Mutations in a nanobody designed against a Chitinophaga cyclophilin-like domain-containing protein

Target, a cyclophilin-like domain-containing protein from Chitinophaga: MSTVTIIAGIPCKPFDRQKAESGAPVISRNALRLVDFYFFNTHDDQPLYGQLQGDYCPRRYTETGKYFTDGSDSEYDLFIMPTTTTMYCSVYLEDGRFITGNTLYETREQAESDLVDGSWVGEVKFNI

Starting nanobody, numbered sequentially along the chain: EVQLVESGGGLVQAGGSLRLSCVASGISSFKEFQAWYRQPPGNERDWVATILNENLYYADSVKGRFTVSRDNAKNTLYLQMNSLEPEDTATYYCWDSDNGIWGQGTLVTVSS

In silico complex, binder last:
């Protein structure tokens, strides 16, 4: 079970470098968006430079998004926000009801390639 | 310049209702992450409700009584407040995470 931190009511997950570098939105404990960041390859225990919304200059963080190096919590600590992702499936009508195919595809094009006569592509949205 | 203007506050008796509005102007995006906060007299600003894309979140003290919504076409955030209690007395602030700005606030006073 992943640890969740509630920030402005939003269930956020621990900061993760790979997710952040892949475009996952990041927020501080005091609900400020991380607008830009850079990891540099040094022997420093604070390799992450991150700029929160409204900051004049970047703040420094541990690789795990903590503001203090001793593990203490800070209002500036970083977390991964949930994202909405869209998947695709085939849809058709049977006896006045919408029926979906059994496969969820990551792109509309993949779902389109698997359509049969009388079906079309539907979207399924997930909060992750 | 980007600005948020709250309106709809006022004096209301307990059990009554108010609808707050927050209109964003000069803005490039007002459609992902907005929230309502409130600051009771003499106290710190408290979180009330959040809209993140299509998801709605509420503080326990307001669940079932308050509803947050957003009209993306009008760049407007709303807070419908029902069954108001004296403890809801506060200045209500609109917060727009998409642009990192606060509104100036609208006062709500709930009399017993």
């Amino acid at each position: 079970m992943s640890t969740v931190t509630i920030i402005a009511g939003i269930p956020c997950k621990p900061f993760d470098r790979q997710k952040a570098e892949s475009g996952a939105p990041v927020i501080s404990r005091n609900a400020l968006r991380l607008v830009d960041f850079y990891f540099f390859n040094t022997h420093d225990d604070q390799p992450l430079y991150g700029q929160l919304q409204g900051d004049y200059c970047p703040r420094r963080y541990t690789e795990t998004g903590k503001y203090f190096t001793d593990g203490s919590d800070s209002e500036y600590d970083l977390f991964i926000m949930p994202t909405t992702t869209t998947m695709y499936c085939s849809v058709y009508l049977e006896d006045g009801r919408f029926i979906t195919g059994n496969t969820l595809y990551e792109t509309r094009e993949q779902a389109e390639s698997d359509l049969v006569d009388g079906s079309w592509v539907g979207e399924v949205k997930f909060n992750i | 310049e980007v600005q948020l203007v709250e309106s709809g506050g006022g004096l209301v008796q307990a059990g009554g209702s108010l609808r707050l509005s927050c209109v964003a102007s000069g803005i490039s995006s007002f459609k992902e992450f907005q929230a309502w906060y409130r600051q009771p007299p003499g106290n710190e600003r408290d979180w009330v409700a959040t809209i993140l894309n299509e998801n709605l979140y509420y503080a326990d003290s307001v669940k079932g009584r308050f509803t947050v919504s957003r009209d993306n076409a009008k760049n407007t955030l709303y807070l419908q407040m029902n069954s108001l209690e004296p403890e809801d007395t506060a200045t209500y602030y609109c917060w727009d995470s998409d642009n990192g700005i606060w509104g100036q606030g609208t006062l709500v006073t709930v009399s017993s």

All structures and binding changes are computational predictions, not measurements.

Mutant 1. N53D, Y57D, S97A and G100D together are predicted to destabilize the complex severely. In the parent sequence, CDR2 residue Tyr57 lies against target Gly9, Ile10 and Pro11, while the other mutated positions only graze the target. The mutant has no reliable docking mode. Replacing an aromatic ring with a carboxylate on this nonpolar patch is a plausible cause, although no mutation is isolated.

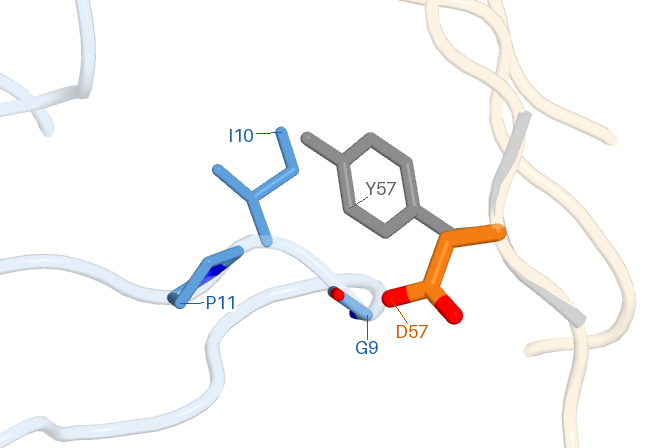
Y57D beside target Gly9, Ile10 and Pro11, overlaid on the parent pose, with the old side chain gray, the new one orange and target residues blue. Here and below, any dashes link polar atoms that lie close in one sampled model; the text goes by what most predictions agree on, which may be fewer bonds.

Mutant 2. K31Y leaves predicted affinity essentially unchanged. Neither lysine nor tyrosine at this CDR1 position makes a persistent contact with the target. A backbone hydrogen bond from binder Asn99 to target Gln53 disappears at no evident cost. Lys31 is retained.

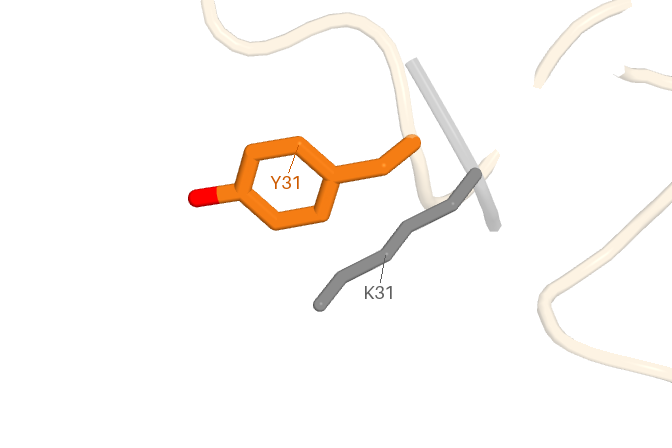
K31Y, with no target residue near enough to draw.

Mutant 3. With Y57L, computed binding stays about level. Leucine keeps target Gly9 and Ile10 but loses Pro11, and the nanobody shifts. Binder Phe33 and Leu52 leave target Met81, and binder Thr50 leaves Ile10. In exchange, binder Asn53 hydrogen-bonds to the target's Asn127 backbone and binder Asn55 meets target Phe126. These changes appear to cancel, and Tyr57 stays.

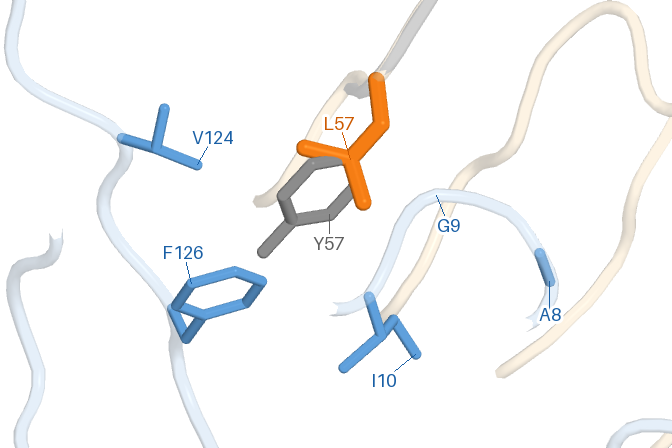
Y57L near target Gly9, Ile10 and Phe126, with the old binder overlaid on the new pose.

Mutant 4. L52M in CDR2 decreases predicted affinity. Methionine packs against target Ile10 and Met81 just as leucine does. The bond from binder Asn99 to target Gln53 is lost, but that loss was harmless in mutant 2, so the contacts do not explain the decline. Leu52 is kept.

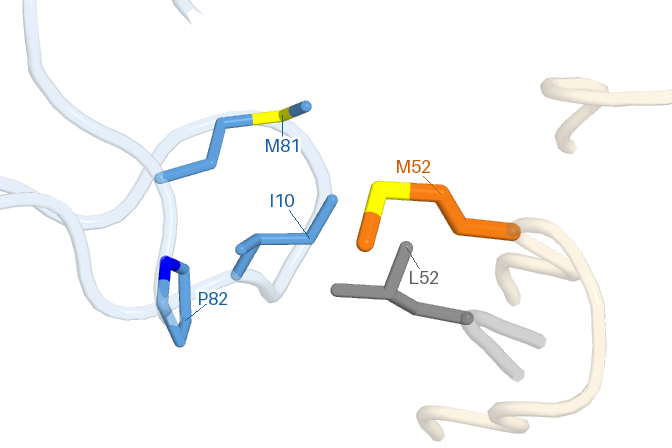
L52M with target Ile10, Met81 and Pro82.

Mutant 5. The CDR2 pair L52I and Y57I is predicted to destabilize the complex. Both parent side chains rest on target Ile10, and the mutant cannot be placed with confidence. Isoleucine remains hydrophobic but branches nearer the backbone, which may fit poorly at either position. Neither mutation is kept.

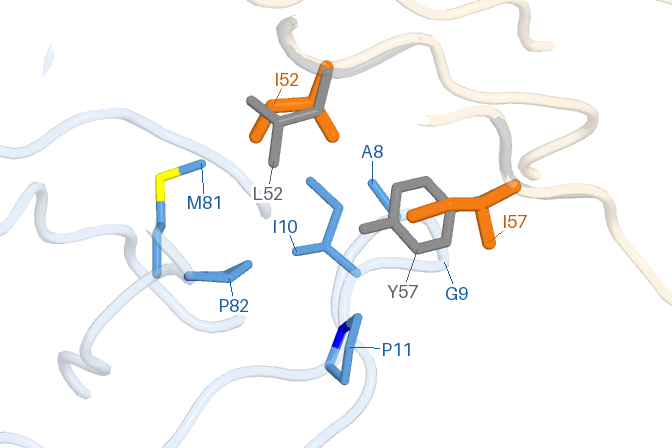
Y57I and L52I overlaid on the parent pose, near target Ile10, Pro11 and Met81.

Mutant 6. E32D in CDR1 has no appreciable effect on computed binding. Aspartate is shorter than glutamate but preserves the salt bridge to target Arg33, suggesting that either acid can reach it. The parent sequence stands.

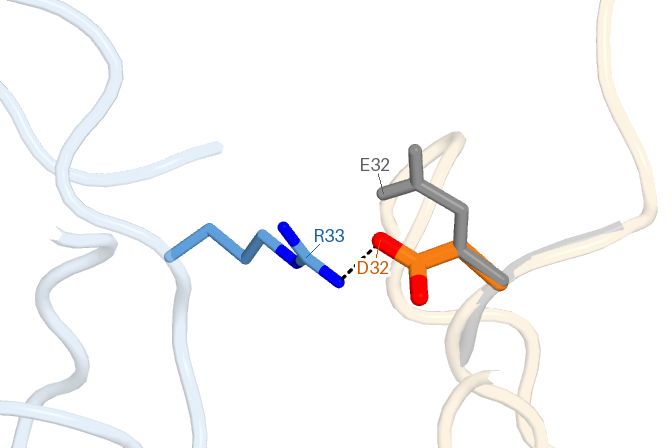
E32D with target Arg33.

Mutant 7. For W95E and S97R in CDR3, predicted affinity decreases sharply. Binder Trp95 originally brushes target Ala31, and binder Ser97 sits at the edge of target Arg33 and Gln53. No dependable pose remains. Repulsion between the new arginine and target Arg33 could contribute, as could removal of the large tryptophan ring. Both mutations are discarded.

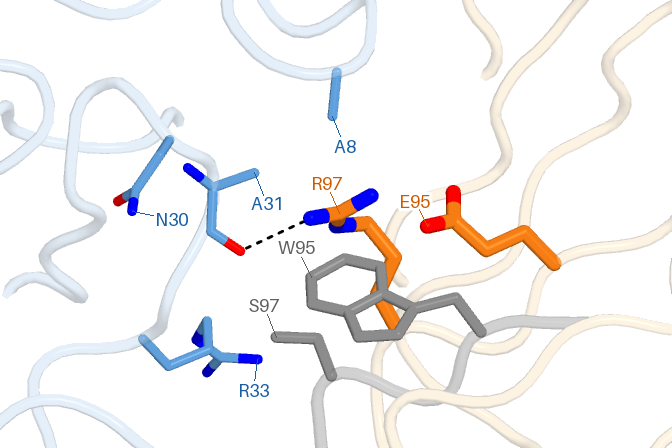
S97R and W95E near target Ala31 and Arg33.

Mutant 8. F33Y in CDR1 is predicted to stabilize the complex. The ring stays against target Ile10, Ile27 and Met81 but loses Ala8. The backbone hydrogen bond to target Gln53 now comes from binder Ser97 instead of Asn99. The added hydroxyl has no evident partner, so the contacts do not clearly account for the gain. This mutant becomes the parent sequence.

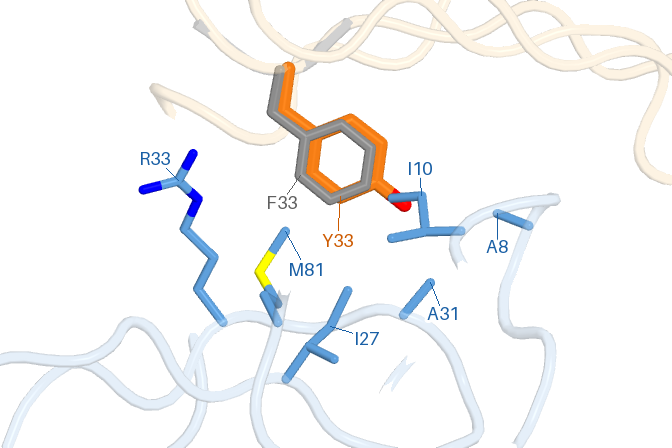
F33Y among target Ala8, Ile10, Ile27 and Met81.

Mutant 9. Combining E32S, Y33F, T50H and W95L drives computed binding far down, and no credible pose emerges. Serine cannot form the salt bridge between binder Glu32 and target Arg33. In CDR2, histidine replaces the small Thr50, which hydrogen-bonds to the target's Ala8 backbone and touches Ile10. Crowding there is possible, but the mutations cannot be separated. Tyr33 remains in the parent.

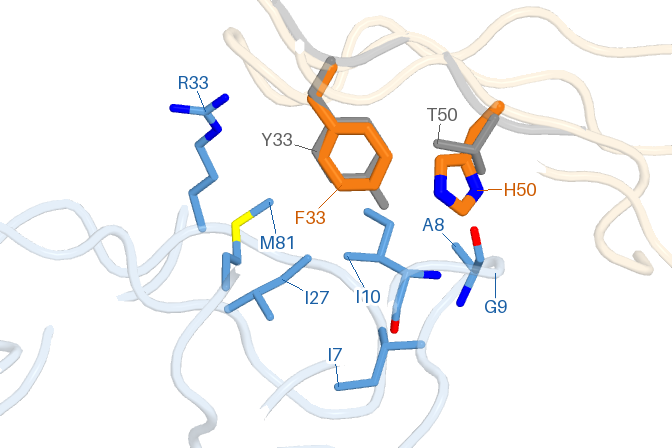
Y33F and T50H overlaid on the parent pose, near target Ala8, Ile10, Ile27 and Met81.

Mutant 10. L52F, Y57L, S97A and G100S produce a large decrease in predicted affinity. The nanobody shifts: its Phe52 keeps target Pro82 but trades Ile10 and Met81 for Pro11, and its Leu57 only skims the surface. Binder Ala97 loses the bond to target Gln53, and the salt bridges from binder Glu32 and Asp98 to target Arg33 break. New contacts, including hydrogen bonds to target Pro82 and Thr84 and packing of binder Ser100 on Gln53, apparently fail to compensate. The parent sequence is unchanged.

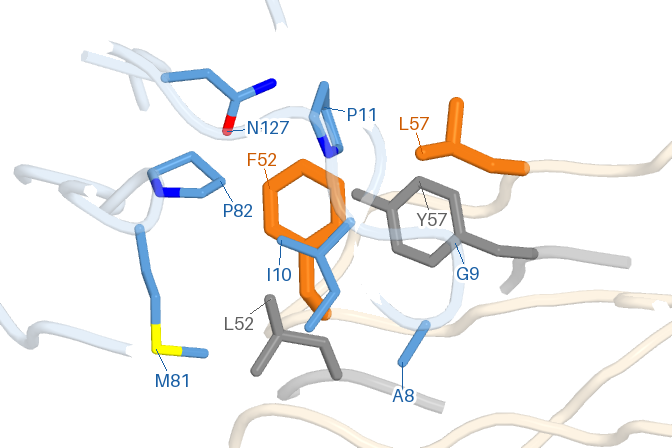
L52F and Y57L with target Gly9, Ile10, Pro11, Met81 and Pro82.

Mutant 11. T50R, W95I, S97G and D98H are predicted to destabilize the complex greatly. In the parent, binder Thr50 and Ser97 hydrogen-bond to target Ala8 and Gln53, respectively, and binder Asp98 pairs with target Arg33. The mutant's placement is uncertain. A long, charged arginine may fit badly beside target Ile10, although the CDR3 mutations could also be responsible. None is carried forward.

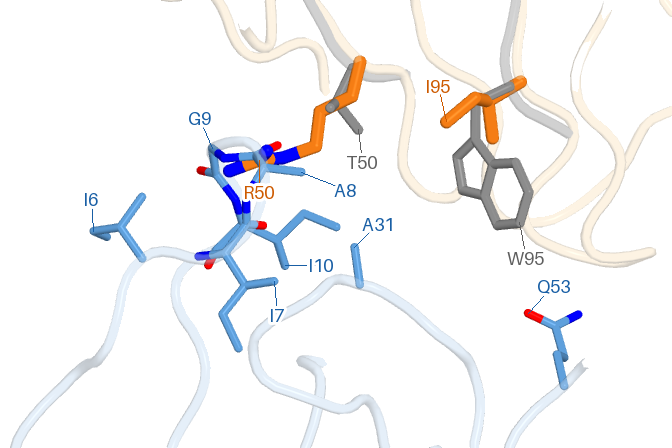
T50R and W95I overlaid on the parent pose, near target Ala8, Ile10 and Ala31.

Mutant 12. Computed binding goes down steeply with Y57F and S97Y. The first removes a hydroxyl from the ring covering target Gly9, Ile10 and Pro11. The second enlarges the binder residue whose backbone bonds to target Gln53. Without a trustworthy pose, the cause remains unresolved, and the parent sequence is retained.

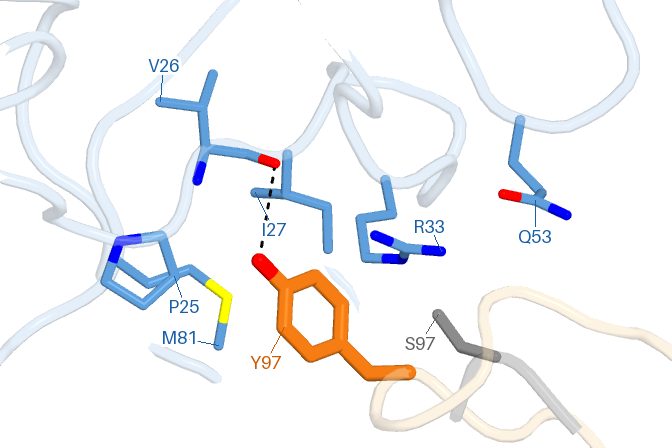
S97Y near target Ile27, Arg33, Gln53 and Met81.

Mutant 13. Predicted affinity decreases with D98R and G100S in CDR3. Binder Asp98 forms a salt bridge with target Arg33, whereas Arg98 places a positive charge beside it. This repulsion probably outweighs the new contacts of binder Arg98 and Ser100 with target Gln53, and a hydrogen bond from binder Tyr33 to the target's Ala31 backbone. The pair is dropped.

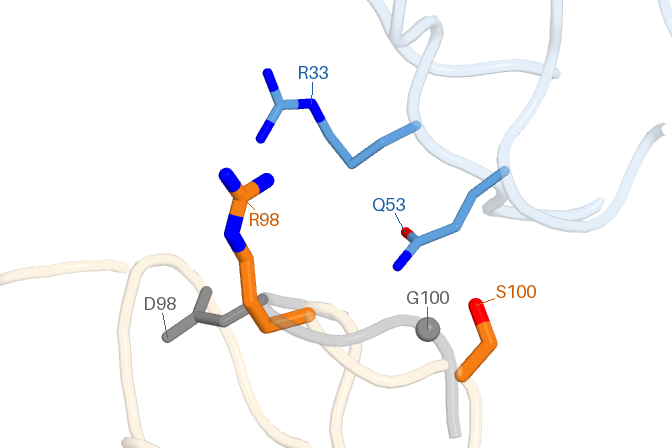
D98R and G100S with target Arg33 and Gln53.

Mutant 14. With Y33F, L52Y, E54D and S97W, computed binding goes up. Binder Trp97 gives up serine's bond to target Gln53 but packs against Ile27, Arg33 and Met81, hydrogen-bonding to the Ala31 backbone and, through its own backbone, to Arg33. Binder Tyr52 preserves leucine's packing and adds a hydrogen bond to the target's Pro82 backbone. Binder Phe33 regains target Ala8 but loses Ile27, and binder Asp54 keeps the salt bridge to target Lys125. The added packing and hydrogen bonds plausibly outweigh the loss of the salt bridges to Arg33, although no single mutation can be credited. All four enter the parent sequence.

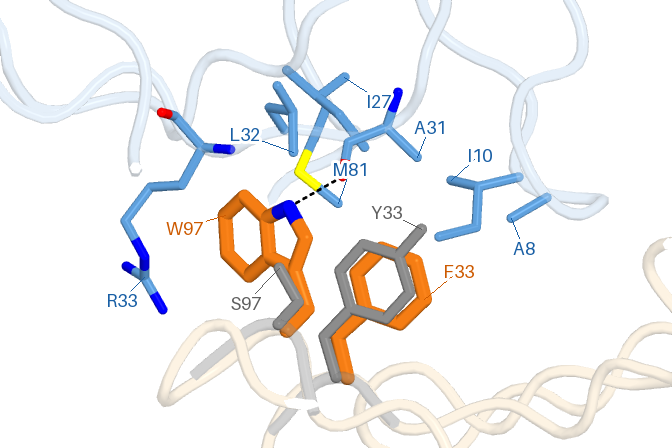
S97W and Y33F with target Ile10, Ile27, Ala31, Arg33 and Met81.

Mutant 15. T50V, D98N, N99Q and G100A lower predicted affinity substantially. Valine resembles threonine in size but lacks its hydroxyl, and binder position 50 loses its hydrogen bond to target Ala8 and most of its contact with Ile10. Binder Trp97 also leaves target Ile27, and binder Gln99 makes no lasting contact. These losses likely exceed the value of binder Asn98 bonding to target Arg33 and binder Ala100 touching Gln53. The mutations are not kept.

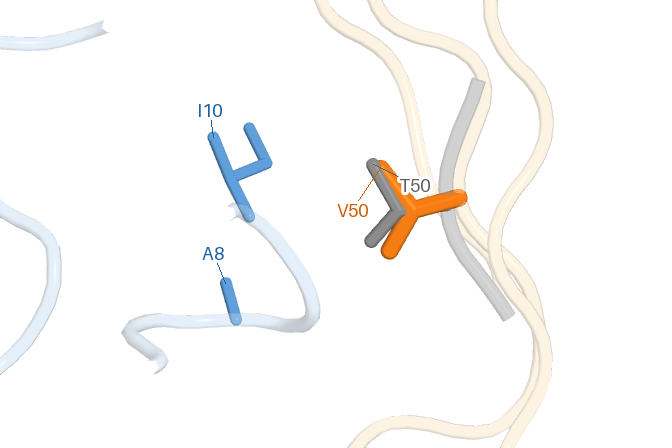
T50V with target Ala8 and Ile10.

Mutant 16. D98Y and G100N increase predicted affinity. Binder Asp98 now only grazes target Arg33, whereas Tyr98 packs against it and uses its backbone to hydrogen-bond to Arg33 and Gln53. Binder Asn99 recovers its backbone bond to Gln53, while binder Asn100 merely brushes target Leu32 and Gln53. Aromatic rings pair well with arginine, making Tyr98 the likelier contributor, though it is not tested alone. Both mutations are kept.

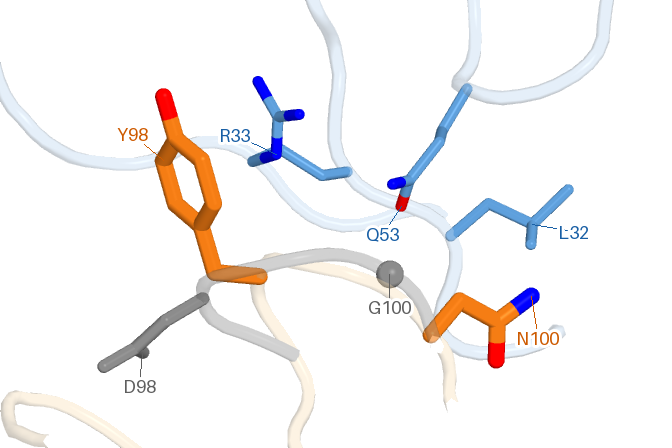
D98Y and G100N with target Leu32, Arg33 and Gln53.

Mutant 16 is the best design overall, with a confidently modelled interface and much higher predicted affinity than the start. It carries L52Y, E54D, S97W, D98Y and G100N, with position 33 restored to phenylalanine.

Final nanobody: EVQLVESGGGLVQAGGSLRLSCVASGISSFKEFQAWYRQPPGNERDWVATIYNDNLYYADSVKGRFTVSRDNAKNTLYLQMNSLEPEDTATYYCWDWYNNIWGQGTLVTVSS

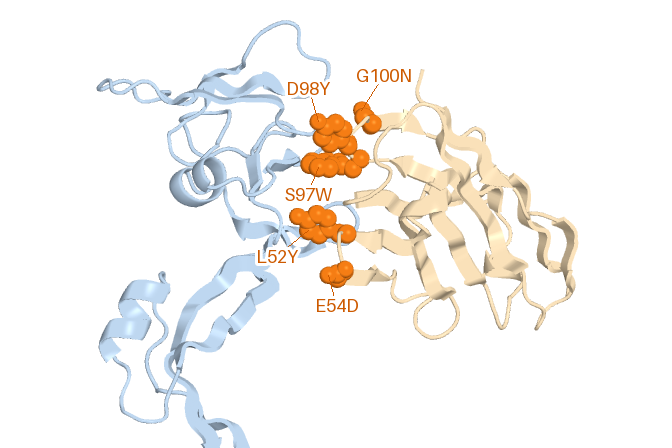
The final complex, with the target pale blue, the binder pale orange and side chains that differ from the start as orange spheres.

The predictions favor aromatic coverage of the target's nonpolar surface. Binder Phe33 and Trp97 cover target Ile27 and Met81, Tyr52 spans Ile10, Met81 and Pro82, Tyr57 lies along Gly9, Ile10 and Pro11, and Trp95 rests on Ala31. The target's backbone supplies hydrogen-bond partners: Ala8 for binder Thr50 and framework Trp47, Pro82 for Tyr52, and Ala31 for Trp97. Around target Arg33 and Gln53, the favored arrangement is aromatic packing on the arginine plus backbone bonds from binder positions 98 and 99, with no salt bridge required.

The predictions argue against placing positive charge near target Arg33 and against methionine at binder position 52. They also favor keeping a small hydroxyl side chain at binder position 50 and tryptophan at 95, and avoiding charge at 57, although that evidence comes only from combined mutations.